Designing a nanobody against a Sphingobium PilZ domain protein

A tryptophan on one of the target's strands offers a broad aromatic surface, with a histidine, an aspartate and several arginines nearby. The target is a PilZ domain-containing protein from Sphingobium, and the binder is a nanobody. All structures and outcomes here are model predictions, untested by experiment.

Target sequence: MTQEAPRIAPDMPRQRRETARDLVDFPTSIERGDTRLDVRLIDVSARGFHARCSDARFVRGEAVSVWLPQCGLVQARVMWGLRGCFGAQFMVPIDARTYPDILATLRGPAPANKAQGALPD

Starting nanobody: QVQLQESGGGLVQAGGSLRLSCAASGITFDNYFWAWYRQTPGKQRERIAIIYLGNYTEYVDSVKGRFTISRDDAKNTMYLQMNSLIPEDTAVYYCNLIIFGDDWAEQFWGRGTQVTVSS

Predicted complex (target, then binder):
């Protein structure tokens, strides 16, 4: 039965992931409009990230930029938000050849929080 | 599908300890975190502890140093060790499981377990 009713998303099993996820604990910042917010990355892949946040609420569809070491501000779209955490996808997936270097930096010595704080850039 | 079963609640004297457990069945995804909430009558449910992947934890100030959240992923179980209990800790304690993927997340709740701390 090919009733092309748009019920694909709600009826699909959620067993599958598109990308493997690498655990991190990396303090960084998010820009949303003119606002900069402190967050911590909890996992990352070439396609996106999840972060915990204490004071902000994010809703699906919002455009944000996340600061990543070596990359600077990287554009992403919020895919889901719950109290204290959210998930986002990069607008452009990280190149598979460069992703391991970025991951190693995220897992290496953590940058000082002051390097992420209210610095303009 | 996902079912949560809480245990370990009960009556305890002030200064005592309890260990709460929450066991999950039916988890079919690898990415999830856990939280403990509590609720007293007439108040909103309060998240008191959360444990993320990689065992990173956060606590509200009122329980920090006295309560310890932990997880055993091989058993799909979360724990809350509650020490130095005071009457203000009296509440129904709820297990919360958050399962997520790249573009979705879903919450599950236990039915709650009563903790009563007598003076």
């Amino acid at each position: 039965m090919t009733q092309e009713a748009p019920r694909i998303a709600p009826d699909m099993p959620r067993q599958r992931r598109e990308t493997a996820r690498d655990l991190v604990d990396f303090p960084t910042s998010i820009e949303r409009g003119d606002t900069r917010l402190d967050v911590r990355l909890i996992d990352v892949s070439a396609r996106g990230f999840h972060a915990r946040c204490s004071d902000a609420r994010f809703v699906r569809g919002e455009a944000v930029s996340v600061w990543l070491p070596q990359c600077g501000l990287v554009q992403a779209r919020v895919m889901w938000g719950l109290r204290g955490c959210f998930g986002a996808q990069f607008m452009v997936p990280i190149d598979a050849r460069t992703y391991p270097d970025i991951l190693a930096t995220l897992r290496g010595p953590a940058p000082a929080n002051k390097a992420q704080g209210a610095l303009p850039d | 599908q996902v079912q949560l079963q809480e245990s370990g609640g009960g009556l305890v004297q002030a200064g005592g300890s309890l260990r709460l457990s929450c066991a999950a069945s039916g988890i079919t995804f690898d990415n999830y975190f856990w939280a403990w909430y509590r609720q007293t009558p007439g108040k909103q449910r309060e998240r008191i502890a959360i444990i993320y992947l990689g065992n990173y934890t956060e606590y509200v100030d009122s329980v920090k140093g006295r309560f310890t959240i932990s997880r055993d992923d091989a058993k799909n179980t979360m724990y809350l060790q509650m020490n130095s209990l005071i009457p203000e800790d009296t509440a129904v304690y709820y297990c919360n499981l958050i399962i997520f993927g790249d573009d979705w997340a879903e919450q599950f709740w236990g039915r709650g377990t009563q903790v009563t701390v007598s003076s």

Numbering is sequential along each chain. Changes are always in the binder, and each mutant is compared with the baseline, the best design so far.

Q: What does Leu53Arg do in CDR2?

A: The mutant is predicted to bind more tightly and becomes the baseline. Arginine's long stem packs on the target's Leu23 as leucine did, so the contacts leave the gain unexplained.

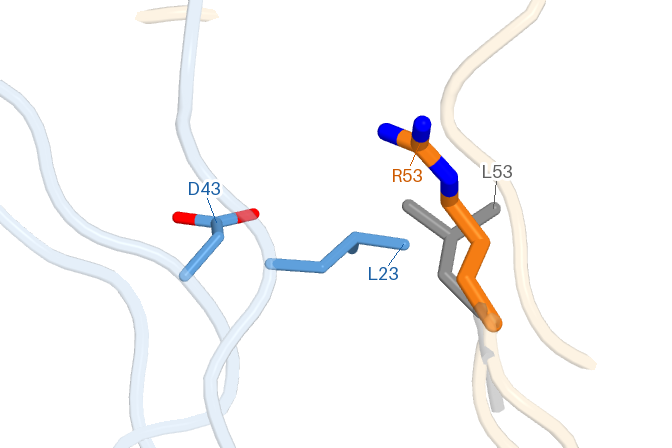
Leu53Arg near target Leu23 and Asp43, with the old side chain gray, the new one orange and the target blue. Here and below, any dashes link polar atoms that lie close in one sampled model; the discussion ignores those that don't recur across predictions.

Q: How does Asp102Glu/Glu106Tyr fare in CDR3?

A: Predicted binding is weaker, and the baseline stays. The binder shifts, and position 102 loses its salt bridge to target Arg21. Tyr106 rests on target Met12, whereas glutamate paired with Arg7 and Arg14. Either lost charge pairing could matter.

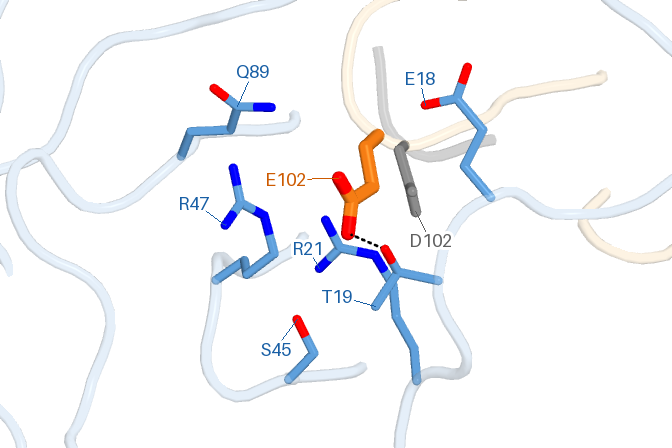
Asp102Glu with target Glu18, Thr19 and Arg21.

Q: What about Tyr56Arg/Phe100Tyr, in CDR2 and CDR3?

A: This pair is predicted to bind far more tightly and is kept. In a shifted pose, Tyr100 retains phenylalanine's packing on target His50 and Trp80, reaches Arg21, and hydrogen-bonds to Asp43 and His50. Arg56 forms a salt bridge with target Asp25, though beside the like-charged Arg52. This mutant alone cannot divide the credit.

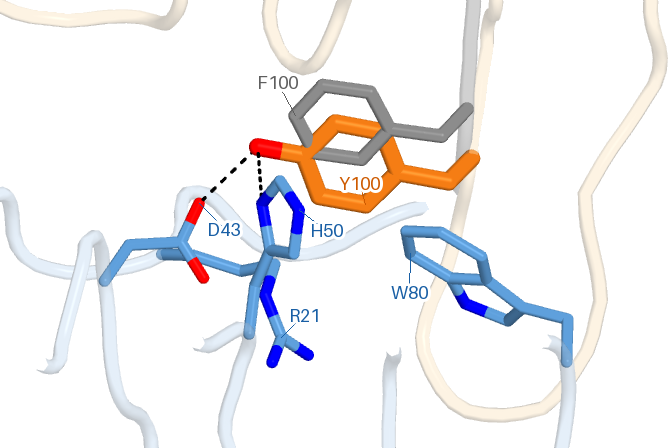
Phe100Tyr among target Arg21, Asp43, His50 and Trp80.

Q: What follows from Tyr52Leu/Ile98Leu/Tyr100Gly?

A: Binding is predicted to be far weaker, so all three are dropped. No reliable pose emerges. In the baseline, Tyr52 covers target Ile42, Arg52 and Cys85, and Ile98 meets Leu82. Stripping away the ring and hydroxyl of Tyr100 is a plausible cause, but is not isolated.

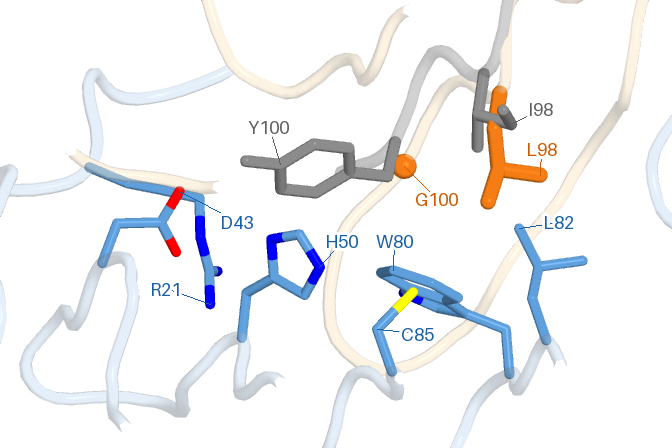
Tyr100Gly and Ile98Leu laid onto the baseline pose, near target His50, Trp80 and Leu82.

Q: And Gly101Val, in CDR3?

A: It is predicted to bind far more weakly and is discarded. The model cannot place the binder with confidence. Glycine only grazes target Glu18, Arg21 and Trp80, so branched valine may crowd the loop or restrict its backbone.

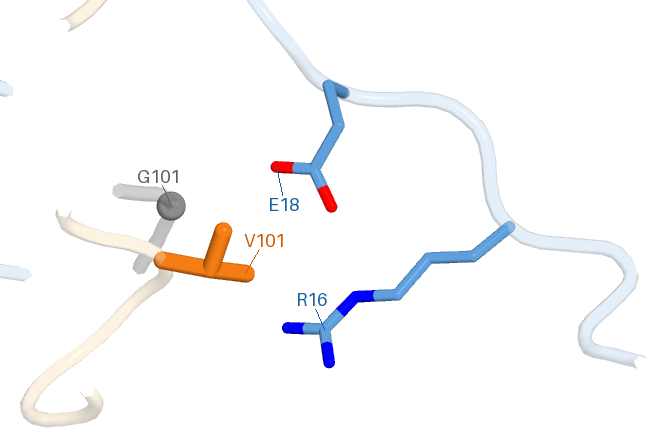
Gly101Val laid onto the baseline pose, beside target Arg16 and Glu18.

Q: What happens with Phe33Leu/Tyr52Phe/Tyr56's replacement changed again, Arg56Asn?

A: The prediction is far weaker binding, and the baseline holds. In CDR1, Phe33 lay against target His50, Trp80, Leu82 and Cys85, but the smaller leucine just brushes Cys85. Phe52 loses target Cys85, and Asn56 loses the bridge to Asp25. The binder moves and Tyr100's hydrogen bonds break, perhaps for want of the neighboring ring at 33.

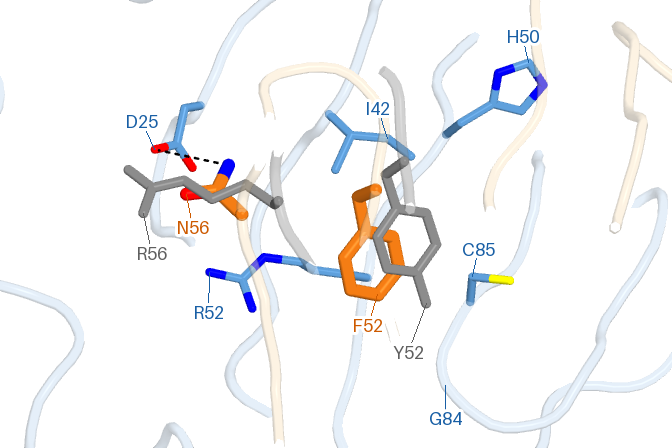
Tyr52Phe and Arg56Asn near target Asp25, Ile42, Arg52 and Cys85.

Q: Where does Phe29Ser/Arg56Tyr/Asp102Asn lead?

A: Tighter binding is predicted, making this the baseline. Ser29 in CDR1 gives up packing on target Glu18, while the binder's Asp30 meets Ala20 and its Asn31 bonds to the Thr19 backbone. Asn102 exchanges salt bridges to target Arg21 and Arg47 for packing on Arg47 and a backbone hydrogen bond to Glu18. Tyr56 packs on target Arg52 without bridging to Asp25. Those salt bridges appear dispensable, though no single change earns the credit.

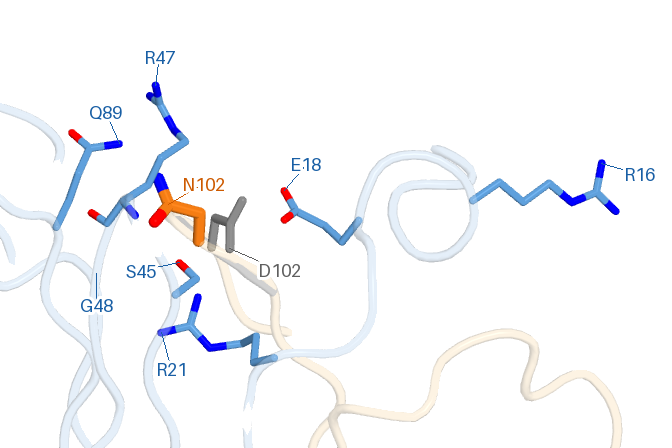
Asp102Asn among target Glu18, Arg21 and Arg47.

Q: What is the effect of Asn31Asp/Tyr52Leu/Trp104Glu?

A: The mutant is predicted to bind far more weakly and is set aside. The pose shifts. Asp31 loses hydrogen bonds to the target's Thr19 and Arg21 backbone and sits near the like-charged Asp43. Leu52 misses target Cys85. In CDR3, Glu104 gives up tryptophan's packing on target Ile8 and Gln15 and its backbone bond to Trp80.

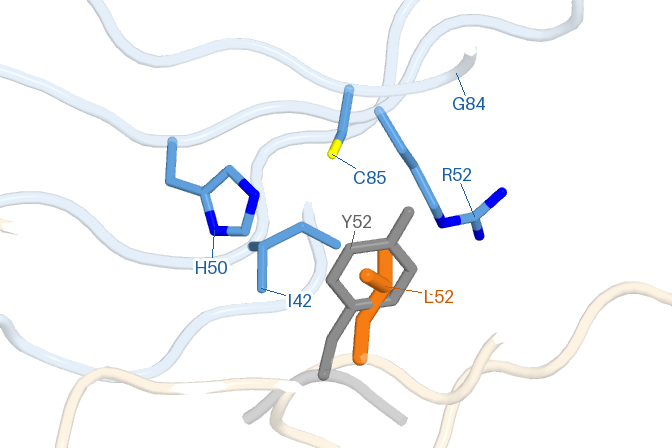
Tyr52Leu beside target Ile42, Arg52 and Cys85.

Q: What does Asp103Ser do in CDR3?

A: Predicted binding is about the same, and the baseline stays. Both residues pack on target Met79 and bond through the backbone to Arg60, suggesting that the charge is unnecessary.

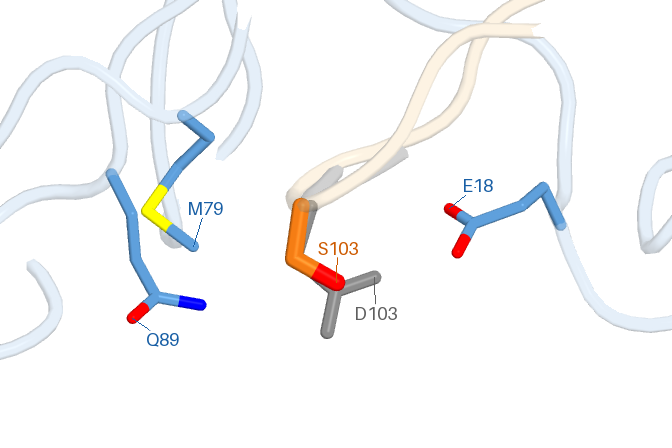
Asp103Ser near target Glu18, Met79 and Gln89.

Q: How about Tyr56Ile/Gly101Ala/Asn102Gly?

A: These are predicted to weaken binding and are not kept. Ile56 packs on target Asp25 and Arg52, and Ala101 gains a backbone bond to Trp80. However, Gly102 loses the contacts with target Glu18 and Arg47, and the binder's Phe33 leaves Trp80. A rearranged CDR3 may be responsible.

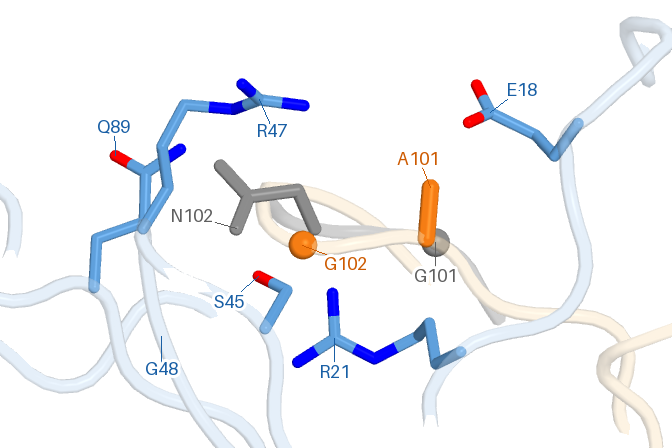
Asn102Gly and Gly101Ala near target Glu18, Arg21 and Arg47.

Q: What comes of Asp103Glu?

A: It is predicted to bind about as well, leaving the baseline in place. The longer acid keeps the same contacts with target Arg60 and Met79, so side-chain length seems to matter little here.

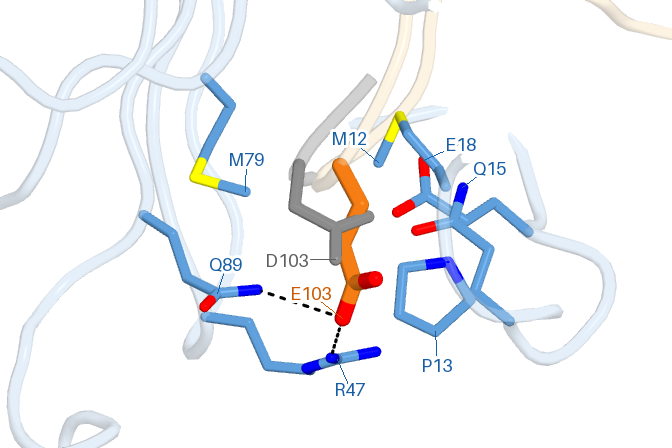
Asp103Glu near target Glu18, Arg47 and Met79.

Q: And Tyr52Phe by itself?

A: Predicted binding hardly moves, and tyrosine stays. Phenylalanine covers the same target residues, Ile42, Arg52 and Cys85, so the hydroxyl looks optional. This points toward the other changes as the cause of the Phe33Leu/Tyr52Phe/Arg56Asn loss.

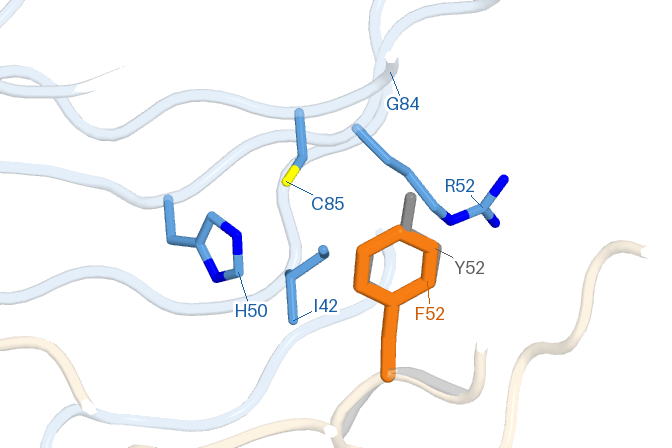
Tyr52Phe against target Ile42, Arg52 and Cys85.

Q: What about the same swap in CDR3, Tyr100Phe?

A: Here the mutant is predicted to bind far more weakly, and it is dropped. The ring still packs on target His50 and Trp80, but the hydrogen bonds to Asp43 and His50 vanish. The binder shifts, and its Asp30 and Asn31 lose their contact with Ala20 and bonds to the target backbone. Only the hydroxyl differs, so it probably anchors the pose and explains much of the earlier Tyr56Arg/Phe100Tyr gain.

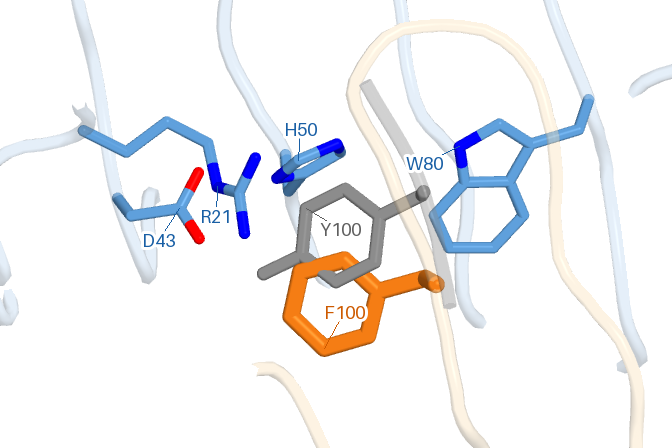
Tyr100Phe among target Arg21, Asp43, His50 and Trp80.

Q: How does Asn31Asp/Trp104Glu/Gln107Trp fare?

A: Far weaker binding is predicted, and the baseline is unchanged. In a shifted pose, Trp107 in CDR3 packs on target Leu82, which glutamine only skimmed. Asp31 keeps the backbone bond to target Arg21 but not Thr19, and Glu104 again loses tryptophan's contacts. These two acids have now accompanied a large loss twice, though their effects remain inseparable.

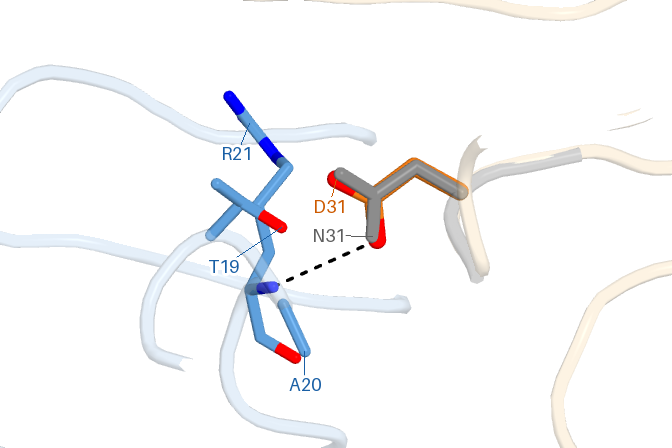
Asn31Asp beside target Thr19, Ala20 and Arg21, with the old binder laid onto the new pose.

Q: What results from Arg53Pro/Tyr100Trp?

A: The pair is predicted to bind far more weakly and is discarded. It has no dependable pose. In the baseline, Arg53 packs on target Leu23, bonds to the Arg21 backbone and forms a salt bridge with Asp43. Proline cannot supply those polar contacts, and bulky tryptophan lacks tyrosine's hydroxyl, so both of these partners for Asp43 are removed together.

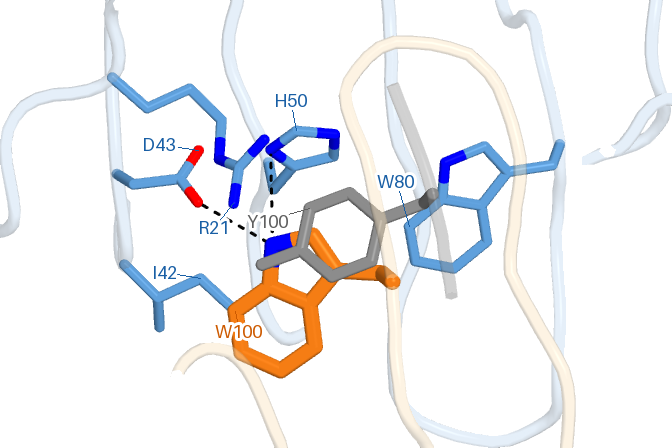
Tyr100Trp near target Asp43, His50 and Trp80.

Q: What does Asn102Leu do?

A: The mutant is predicted to bind about equally, so asparagine stays. Leucine keeps the backbone bond to target Glu18 and the packing on Arg47, and adds Gln89. A polar side chain seems unnecessary here.

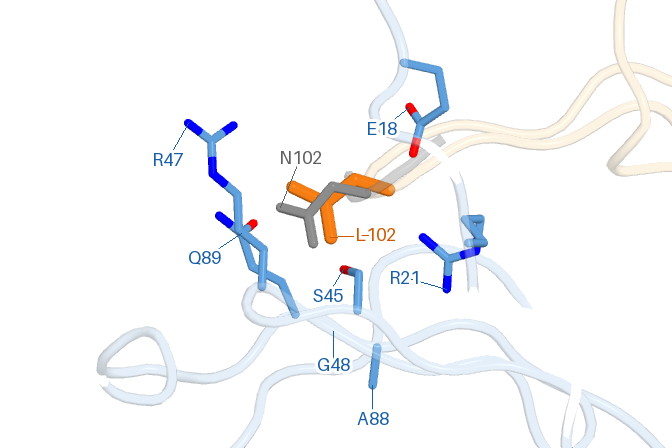
Asn102Leu among target Glu18, Arg47 and Gln89.

The best design carries Phe29Ser/Leu53Arg/Phe100Tyr/Asp102Asn and is predicted to bind far more tightly than the start, with a confidently modelled interface.

Final nanobody: QVQLQESGGGLVQAGGSLRLSCAASGITSDNYFWAWYRQTPGKQRERIAIIYRGNYTEYVDSVKGRFTISRDDAKNTMYLQMNSLIPEDTAVYYCNLIIYGNDWAEQFWGRGTQVTVSS

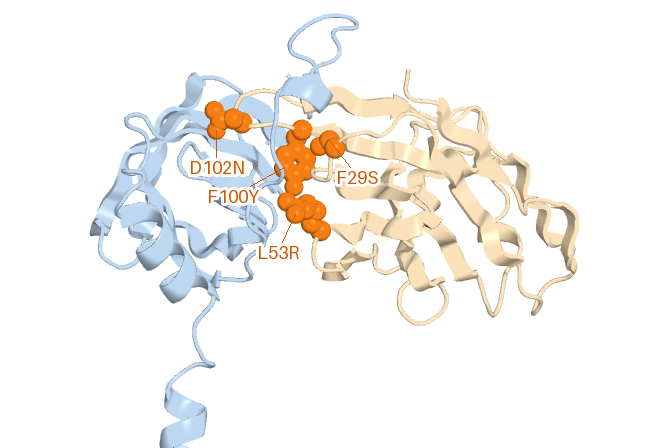
The final complex, with the target pale blue, the binder pale orange and side chains differing from the start as orange spheres.

The predictions favor, above all, tyrosine at binder position 100, with its ring on target His50 and Trp80 and its hydroxyl bonded to Asp43 and His50. They also favor arginine at 53, within reach of target Asp43, and glycine at 101. An aromatic ring suits binder position 52, where tyrosine and phenylalanine serve alike. Position 102 accepts neutral asparagine or leucine, and 103 accepts aspartate, glutamate or serine.

Evidence from combined changes supports keeping the binder's Phe33 on the patch around target Trp80, Asn31 along the target's Thr19 to Arg21 backbone, Trp104 against Ile8 and Gln15, and Glu106 paired with Arg14. The predictions argue against removing the hydroxyl at binder position 100, placing valine at 101, or putting acids at 31 and 104 together.